# Design review of an antibody Fv against protein S100

The target was a tetrapod S100 protein, one of a family of small calcium-binding proteins. Its binding site was largely helical, with aromatic and aliphatic side chains bordered by charged residues and two loop segments.

Target sequence: MGSELENAMGALISVFHSYSGKEGDKYKLSKKELKDLLQNELGSFLETQKDTESVDKIMHELDENGDGEVDFQEFVVLVATLTVACNTFFWEDS

Starting Fv: VH: QVQLVQSGAEVKKPGSSVKVSCKASGGTSTYSVDSWVRQAPGQGLEYLGWIILELSFTKYNEKFKGRVTITADKSTSTAYMELSSLRSEDTAVYYCARHKPRHNKYEPGGLYWGQGTMVTVSS VL: DVVMTQSPLSLPVTLGQPASISCRSSQSVPPNNSLTGLYWFQQRPGQSPRRLIYKISKRSSGVPDRFSGSGSGTDFTLKISRVEAEDVGVYYCMQKYIGLGTFGQGTKLEIK

Folding the sequences together gives this model.
């Protein structure tokens, strides 16, 4: 059993690949795969997104190379951004 | 240094919608979260929802699902809360609150509140 | 659905005396869960709310040390060691889970 941080890193990797491995390029998230991931893995945290326009905005913010998909590095940036916002919101005060 | 300025008071008829704005002055900050809370006259506080400005990710109180929409324009550091299908019990002061991270020793983060916006729903 | 119950709902206090406000949650607040928290807010007459305490016992910036929070599980307390005139207002506890909070009914603190 690894440390809490090692387990968290492993969970991130596993979650990404469980969705990216379903269709198409198994190493990237399609728009559909990203939507499914957000709904299933972050739905309690974030509003369940039913409209494609919200997913399109997220995809656009993450898709630096413009290929319409999200690779693992871009997914990690998403998670890190959410984590920083949540840390501010839940933990830090000034 | 951060001030949140909300749009002015509104009088609305039942069944209509209201959109309240909340703009930060004095600079922008990445990873900020805007929250909305309301208070009916003589009553306690009630949470509506929040938005992460950078990503436009939202979460809403289930009580308001389908009636509340929170949006943001991060280029102007402005958040908006829209409440539709207004009822008399929606008469309240609506507050925005902004959670800003601390990025350096010169610019404190923290929790900042707008001045409140009175929304009156009457026939 | 979380229910937060405060007592007392009205709290008249003599200036300089201590005050204590209780808050009970219908759901336990885990001590080590950063996504779940217990907060205390102050709202002075005619003003926006102000956060006093986060994470059960931590004071927000600028909050005097006469304010303290404590508790665990479902039972929490806000204490004011020596009430000052500026402390008049309504105090709310709130349990937050993933950014959505449920407020208690409020406790109105006033000077006798």

Every structure and every effect on binding described here was computed, and none was measured. Numbering is sequential along each chain. Binder residues carry the label VH or VL, and unlabelled residues belong to the target.

In the starting model, CDR-H2 covered Phe45, Ile58, Leu78, Leu82 and Ala85, while CDR-H3 met Thr88 and Phe89. The VL loops reached Ser44, Phe45, Phe90 and Trp91.

## 1. VH p.Gly109Asn / VL p.Ile98Leu

With VH p.Gly109Asn / VL p.Ile98Leu in place, predicted binding stayed level. In CDR-L3, VL Ile98 had rested against Ser44 and Phe45, and leucine kept only Ser44. VH Asn109 in CDR-H3 grazed Ser94, where glycine had made no stable contact, and VH Glu62 came near the similarly charged Glu47. The starting design was retained.

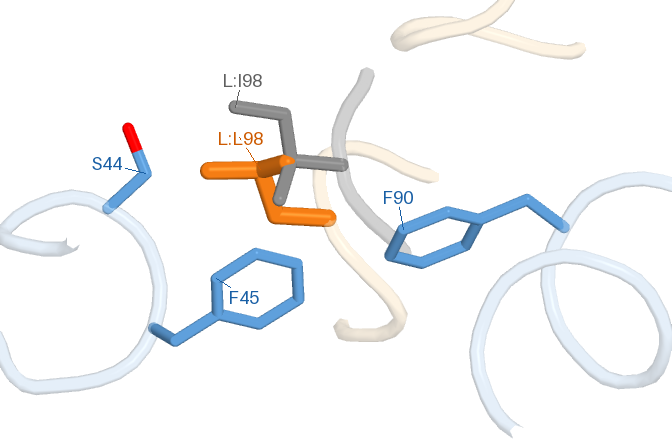
VL p.Ile98Leu beside target Ser44, Phe45 and Phe90, with the old side chain gray, the new one orange and target residues blue. The close-ups each come from a single predicted structure, whose polar contacts are dashed; the text counts only contacts that most of the models share.

## 2. VH p.Gly110Leu / VL p.Lys55Leu

Relative to the starting design, VH p.Gly110Leu / VL p.Lys55Leu was predicted to bind worse. VL Lys55 in CDR-L2 had lain against Trp91, and VH Gly110 in CDR-H3 had brushed Asp93. The variant could not be placed reliably on the target, so its contacts offered no explanation. Both edits were dropped.

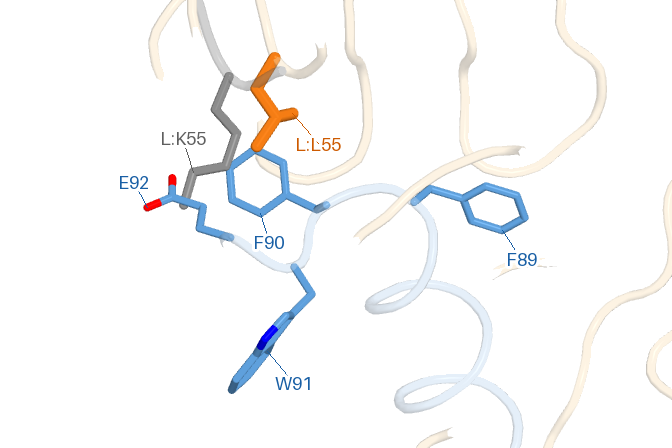
VL p.Lys55Leu with target Phe89, Phe90, Trp91 and Glu92.

## 3. VH p.Trp50Ala

The VH p.Trp50Ala variant showed essentially unchanged predicted binding. The CDR-H2 tryptophan had touched both Phe45 and Phe89, a span that alanine is too small to cover. However, the new binding geometry was uncertain, so the result was weak evidence that the ring was dispensable. Tryptophan stayed.

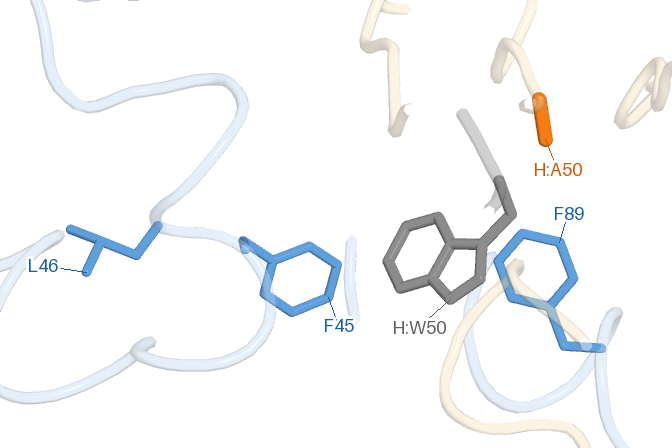
VH p.Trp50Ala with target Phe45, Leu46 and Phe89.

## 4. VH p.Ser35Tyr / VL p.Lys55His

With VH p.Ser35Tyr / VL p.Lys55His in place, computed binding held steady. VH Tyr35 in CDR-H1 settled against Phe89, which serine had hardly reached, while VH His99 shifted from Phe89 to Thr88. VL residue 55 traded Trp91 for Phe90, and VH Thr58 gained a hydrogen bond to Gln49. Contacts were mostly redistributed, which may explain the tie. Neither edit was kept.

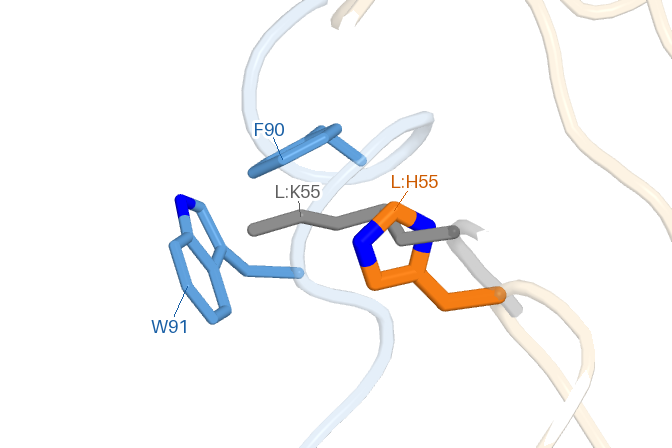
VL p.Lys55His with target Phe90 and Trp91.

## 5. VL p.Lys96Ala

Relative to the starting design, VL p.Lys96Ala was predicted to bind better. The CDR-L3 lysine had leaned on Phe90, whereas alanine made no persistent contact in this model. The gain therefore probably came from removing a liability, since a long, charged side chain can be costly to accommodate beside a hydrophobic surface. This became the best design so far.

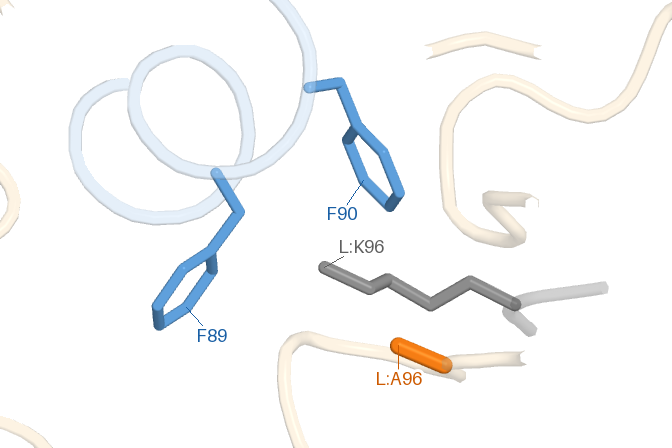
VL p.Lys96Ala with target Phe89 and Phe90.

## 6. VL p.Thr36Ser

The VL p.Thr36Ser variant showed about the same modelled binding. Threonine and serine both skimmed Phe90 from CDR-L1, suggesting that the methyl group distinguishing them contributed little. The edit was not adopted.

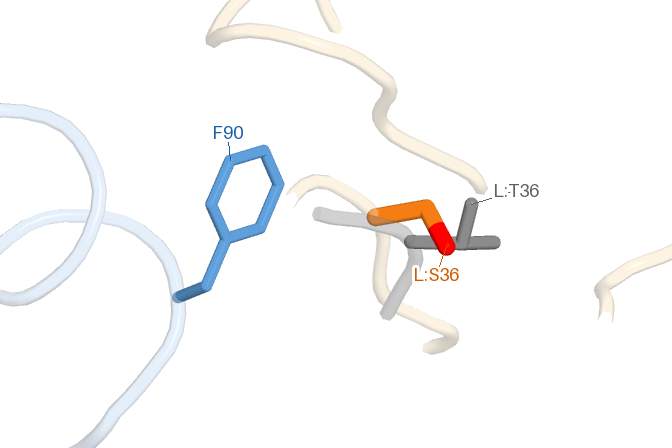
VL p.Thr36Ser with target Phe90.

## 7. VH p.Glu54Ala / VH p.Phe57Leu

With VH p.Glu54Ala / VH p.Phe57Leu in place, predicted binding rose. In CDR-H2, VH Glu54 had sat just within reach of Glu61, and alanine lightly touched Glu61 and Thr81. VH Phe57 had contacted Phe45, Leu46, Ile58, Leu78 and Leu82. Leucine kept only Phe45, but neighbouring VH Leu55 took up Leu78 and Leu82. VH Tyr60 gained a backbone hydrogen bond to Glu47, while VH Val33 and VH Trp50 lost Phe89.

Less repulsion between the acids, a better fit of the loop, or both could have been responsible. The two edits were carried forward together.

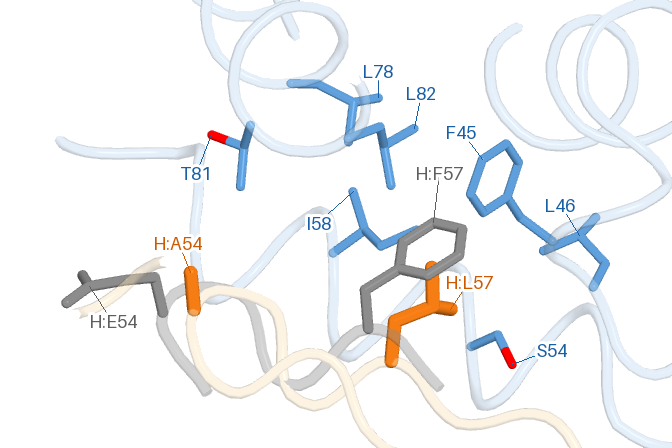
VH p.Glu54Ala / VH p.Phe57Leu with target Phe45, Leu46, Ile58, Leu78, Thr81 and Leu82.

## 8. VH p.Ile52Tyr / VH p.Ser56Asn

Relative to the best design so far, VH p.Ile52Tyr / VH p.Ser56Asn was expected to bind about equally. VH Ile52 in CDR-H2 had contacted Phase45's ring and Ala85. Tyrosine kept Ala85 and exchanged Phe45 for Thr81, hydrogen bonding to its backbone, while VH residue 56 remained peripheral. VH Val33 and VH Trp50 regained Phe89, but losses included the salt bridge from VH Lys74 to Glu61. The changes apparently balanced, and neither edit was kept.

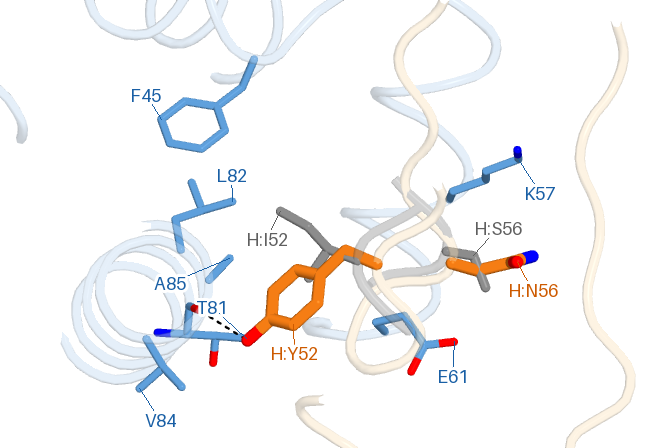
VH p.Ile52Tyr / VH p.Ser56Asn with target Phe45, Lys57, Glu61, Thr81 and Ala85.

## 9. VH p.Ser56Glu / VL p.Ser61Lys

The VH p.Ser56Glu / VL p.Ser61Lys variant showed no clear change in predicted binding. Both serines had made only glancing contacts. VL Lys61 in CDR-L2 formed a backbone hydrogen bond to Glu92, while VH Glu56 put a negative charge near Glu61. These effects may have cancelled, or both may have been small. The serines stayed.

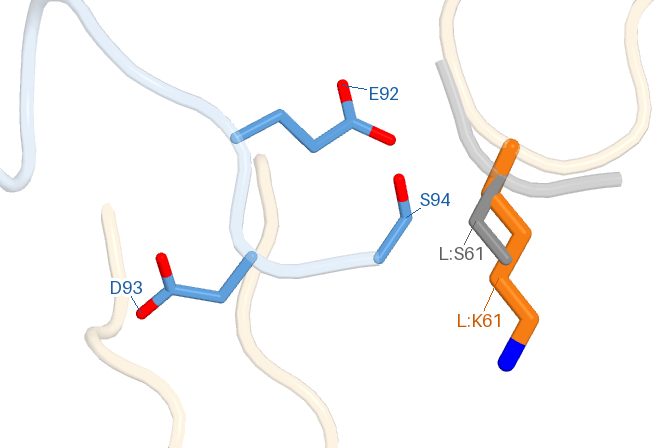
VL p.Ser61Lys with target Glu92, Asp93 and Ser94.

## 10. VH p.Leu57Glu / VH p.Pro108Met

With VH p.Leu57Glu / VH p.Pro108Met in place, predicted binding fell sharply. VH Leu57 had touched Phe45, whereas glutamate lay against Leu46 and Ile58. Contacts from VH Leu55 to Leu78 and VL Ile98 to Ser44 disappeared, as did one that VL Ala96 had by then formed with Phe89.

Neither residue at VH position 108 in CDR-H3 engaged the target consistently. A carboxylate among hydrophobic side chains was thus the likelier cause, although it was not tested alone. The pair was discarded.

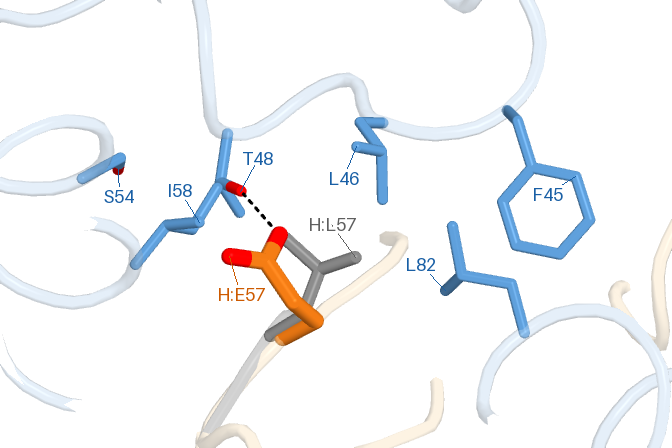
VH p.Leu57Glu with target Phe45, Leu46, Ser54, Ile58 and Leu82.

## 11. VH p.Arg102Pro / VL p.Thr36Ser

Relative to the best design so far, VH p.Arg102Pro / VL p.Thr36Ser was predicted to bind much the same. VH Arg102 in CDR-H3 had hydrogen bonded to the backbone of Ser94, and proline simply rested against that residue. VL Ser36 again grazed Phe90. VH Tyr31 lost Thr81 and VL Ala96 lost Phe89, with no evident net cost. The edits were set aside.

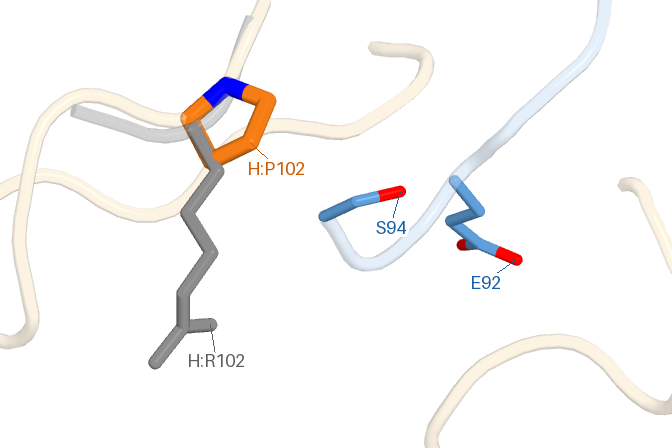
VH p.Arg102Pro with target Glu92 and Ser94.

## 12. VH p.Ile52Tyr / VH p.Arg102Thr

The VH p.Ile52Tyr / VH p.Arg102Thr variant showed poorer computed binding. VH Tyr52 again gave up Phe45 and bonded to the Thr81 backbone, while VH Thr102 touched Asp93 in place of arginine's hydrogen bond to Ser94. Nearby VH residues gained contacts with Phe89 and Leu46 but lost others with Leu78, Thr81 and Ala85. Each position had tolerated a change before, so the cost may have come from threonine specifically or from the combination. Neither edit was retained.

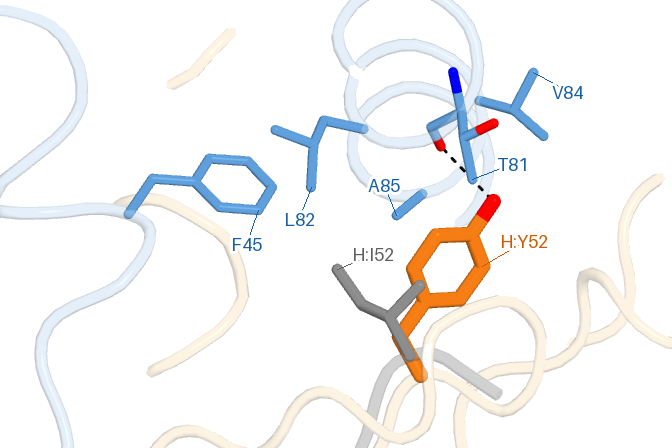
VH p.Ile52Tyr with target Phe45, Thr81, Leu82, Val84 and Ala85.

## 13. VL p.Arg59Leu

With VL p.Arg59Leu in place, modelled binding stayed level. Neither side chain held a contact with the target from this CDR-L2 position, which probably explains why losing the charge mattered little. Arginine was kept.

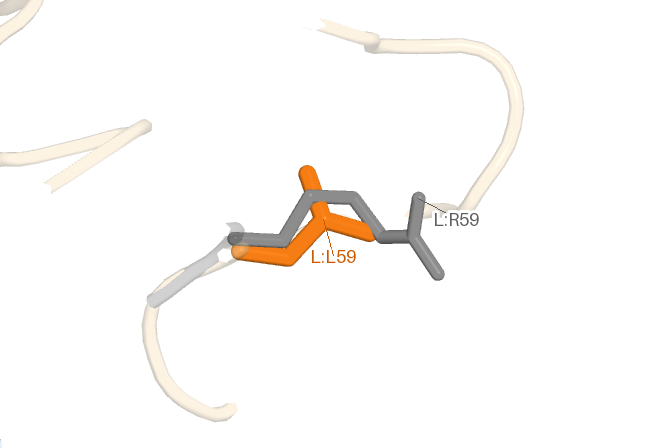
VL p.Arg59Leu, with no target residue near enough to be drawn.

## 14. VL p.Tyr39Glu

Relative to the best design so far, VL p.Tyr39Glu was expected to bind similarly. The CDR-L1 tyrosine had lightly touched Phe89 and Phe90, and glutamate brushed only Phe89. VL Leu35 and VL Ala96 picked up Phe90, and VH Val33 picked up Phe89. These added contacts brought no net predicted benefit, and the edit was left out.

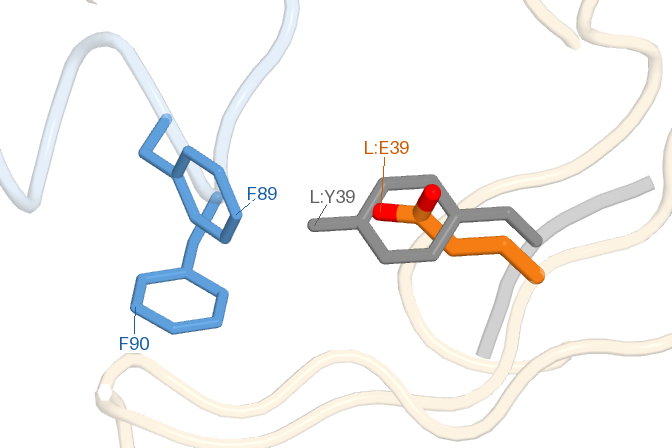
VL p.Tyr39Glu with target Phe89 and Phe90.

## 15. VH p.Leu57Tyr / VL p.Tyr39Leu

The VH p.Leu57Tyr / VL p.Tyr39Leu variant showed weaker predicted binding. VH Tyr57 met Leu46, Ser54 and Ile58 instead of Phe45, and VH Tyr60 lost its hold on Glu47, including the backbone hydrogen bond. VL Leu39 made no lasting contact. The Glu47 bond had appeared in the variant that removed VH Phe57, so an aromatic ring here may have displaced the adjoining backbone, though the VL edit could also have contributed. Both were dropped.

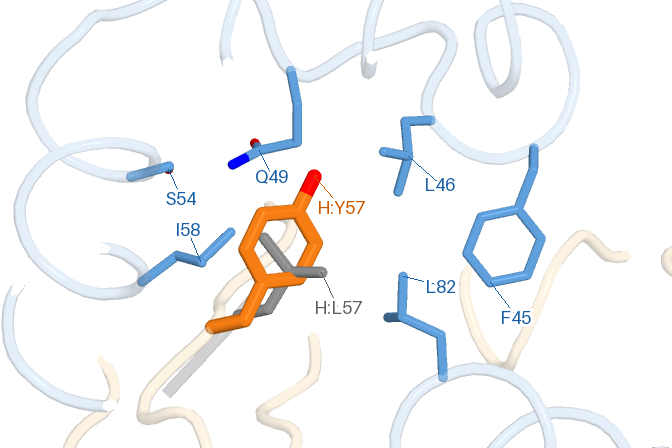
VH p.Leu57Tyr with target Phe45, Leu46, Ser54 and Ile58.

## 16. VH p.Thr58Pro / VL p.Lys58Asn

With VH p.Thr58Pro / VL p.Lys58Asn in place, predicted binding rose substantially. Like threonine, VH Pro58 in CDR-H2 only skimmed Phe45 and Glu47, adding a light touch on Lys57. In CDR-L2, VL Asn58 retained little of lysine's contact with Trp91. Elsewhere, VH Leu57 moved from Phe45 to Ser54 and Ile58, VH Trp50 regained Phe89, and VH Gly109 formed a hydrogen bond between its backbone and that of Asp93.

Proline restricts the backbone and may have favored a better-fitting loop, but the two edits were not tested separately. Both entered the best design so far.

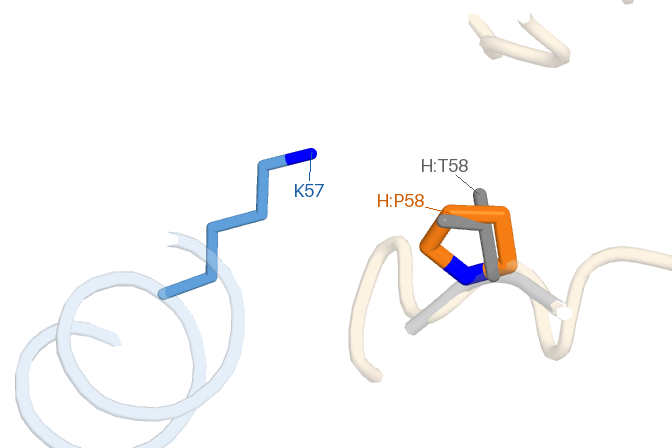
VH p.Thr58Pro with target Lys57.

## 17. VH p.Leu55Ile / VL p.Ile98Val

Relative to the best design so far, VH p.Leu55Ile / VL p.Ile98Val was predicted to bind worse. VH Leu55 had nestled among Leu78, Thr81 and Leu82, whereas isoleucine, which branches closer to the backbone, lay against Glu61. The shorter VL Val98 kept Ser44 and Phe45 but lost Phe90. VH Trp50 also lost Phe45, and VL Ala96 lost Phe90. Reduced hydrophobic contact in either chain could account for the decline, and neither edit was kept.

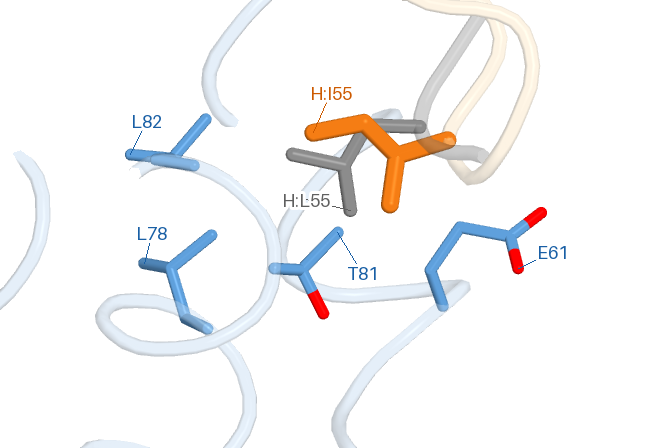
VH p.Leu55Ile with target Glu61, Leu78, Thr81 and Leu82.

## 18. VL p.Tyr54Trp / VL p.Ala96Glu

The VL p.Tyr54Trp / VL p.Ala96Glu variant showed much poorer predicted binding. In the framework, VL Trp54 preserved tyrosine's contacts with Trp91 and Glu92. VL Ala96 had touched Phe89 and Phe90, but glutamate kept only Phe90. VH Trp50 lost Phe45, VH Leu57 lost Ser54, and VH Lys59 loosened against Ser44. Given the earlier gain from removing lysine, charge at VL position 96 was the more plausible cause, although an effect of tryptophan could not be excluded. The pair was rejected.

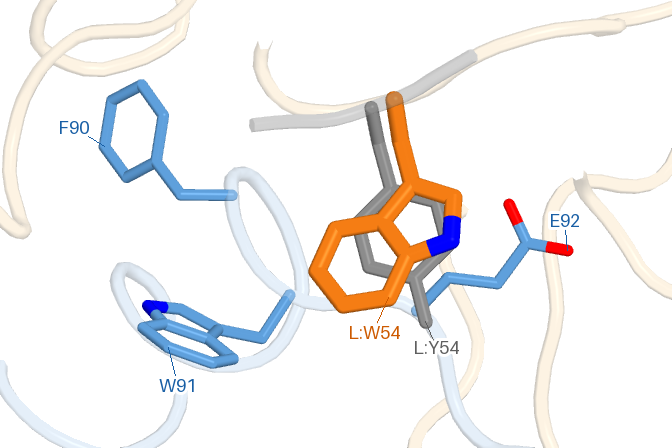
VL p.Tyr54Trp with target Phe90, Trp91 and Glu92.

## The final design and the target's preferences

Variant 16 was the best overall and was predicted to bind far better than the start, with a confidently modelled interface. It carried VH p.Glu54Ala / VH p.Phe57Leu / VH p.Thr58Pro / VL p.Lys58Asn / VL p.Lys96Ala.

Final Fv: VH: QVQLVQSGAEVKKPGSSVKVSCKASGGTSTYSVDSWVRQAPGQGLEYLGWIILALSLPKYNEKFKGRVTITADKSTSTAYMELSSLRSEDTAVYYCARHKPRHNKYEPGGLYWGQGTMVTVSS VL: DVVMTQSPLSLPVTLGQPASISCRSSQSVPPNNSLTGLYWFQQRPGQSPRRLIYKISNRSSGVPDRFSGSGSGTDFTLKISRVEAEDVGVYYCMQAYIGLGTFGQGTKLEIK

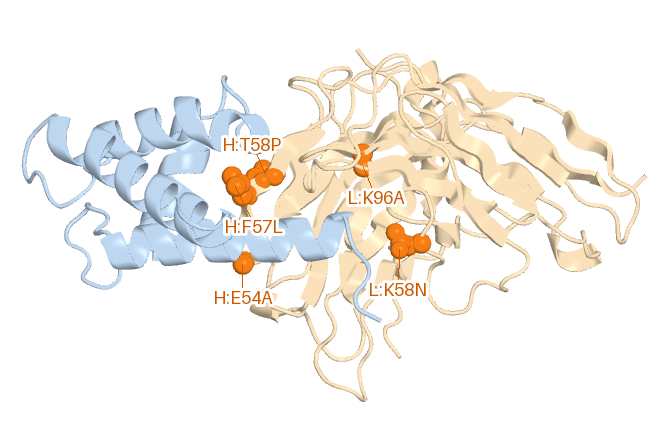
The whole final complex, with the target pale blue, the binder pale orange and side chains that differ from the start as orange spheres.

The predictions favored a hydrophobic centre built around CDR-H2. Aromatic VH Trp50 spanned Phe45 and Phe89, VH Ile52 met Phe45 and Ala85, VH Leu55 covered Leu78, Thr81 and Leu82, and VH Leu57 reached Ser54 and Ile58. Small, uncharged VL Ala96 and aliphatic VL Ile98 completed the cover of the target's phenylalanines, while VL Tyr54 and VL Lys55 lay against Trp91. Polar contacts lined the edge, joining VH Lys59 to Ser44, VH Tyr60 to Glu47, VH Gly109 to Asp93 and VL Arg51 to Glu92.

Alanine at VL 96 was the only improvement isolated by a single edit. The predictions also favored VH Ala54 with VH Leu57, and VH Pro58 with VL Asn58, each as a pair. They disfavored lysine at VL 96 and, on the less certain evidence of paired edits, glutamate there, glutamate or tyrosine at VH 57, and reshaping VH Leu55 while shortening VL Ile98. Overall, they favored well-fitting, uncharged side chains over the hydrophobic helices, with charge kept mainly to the rim.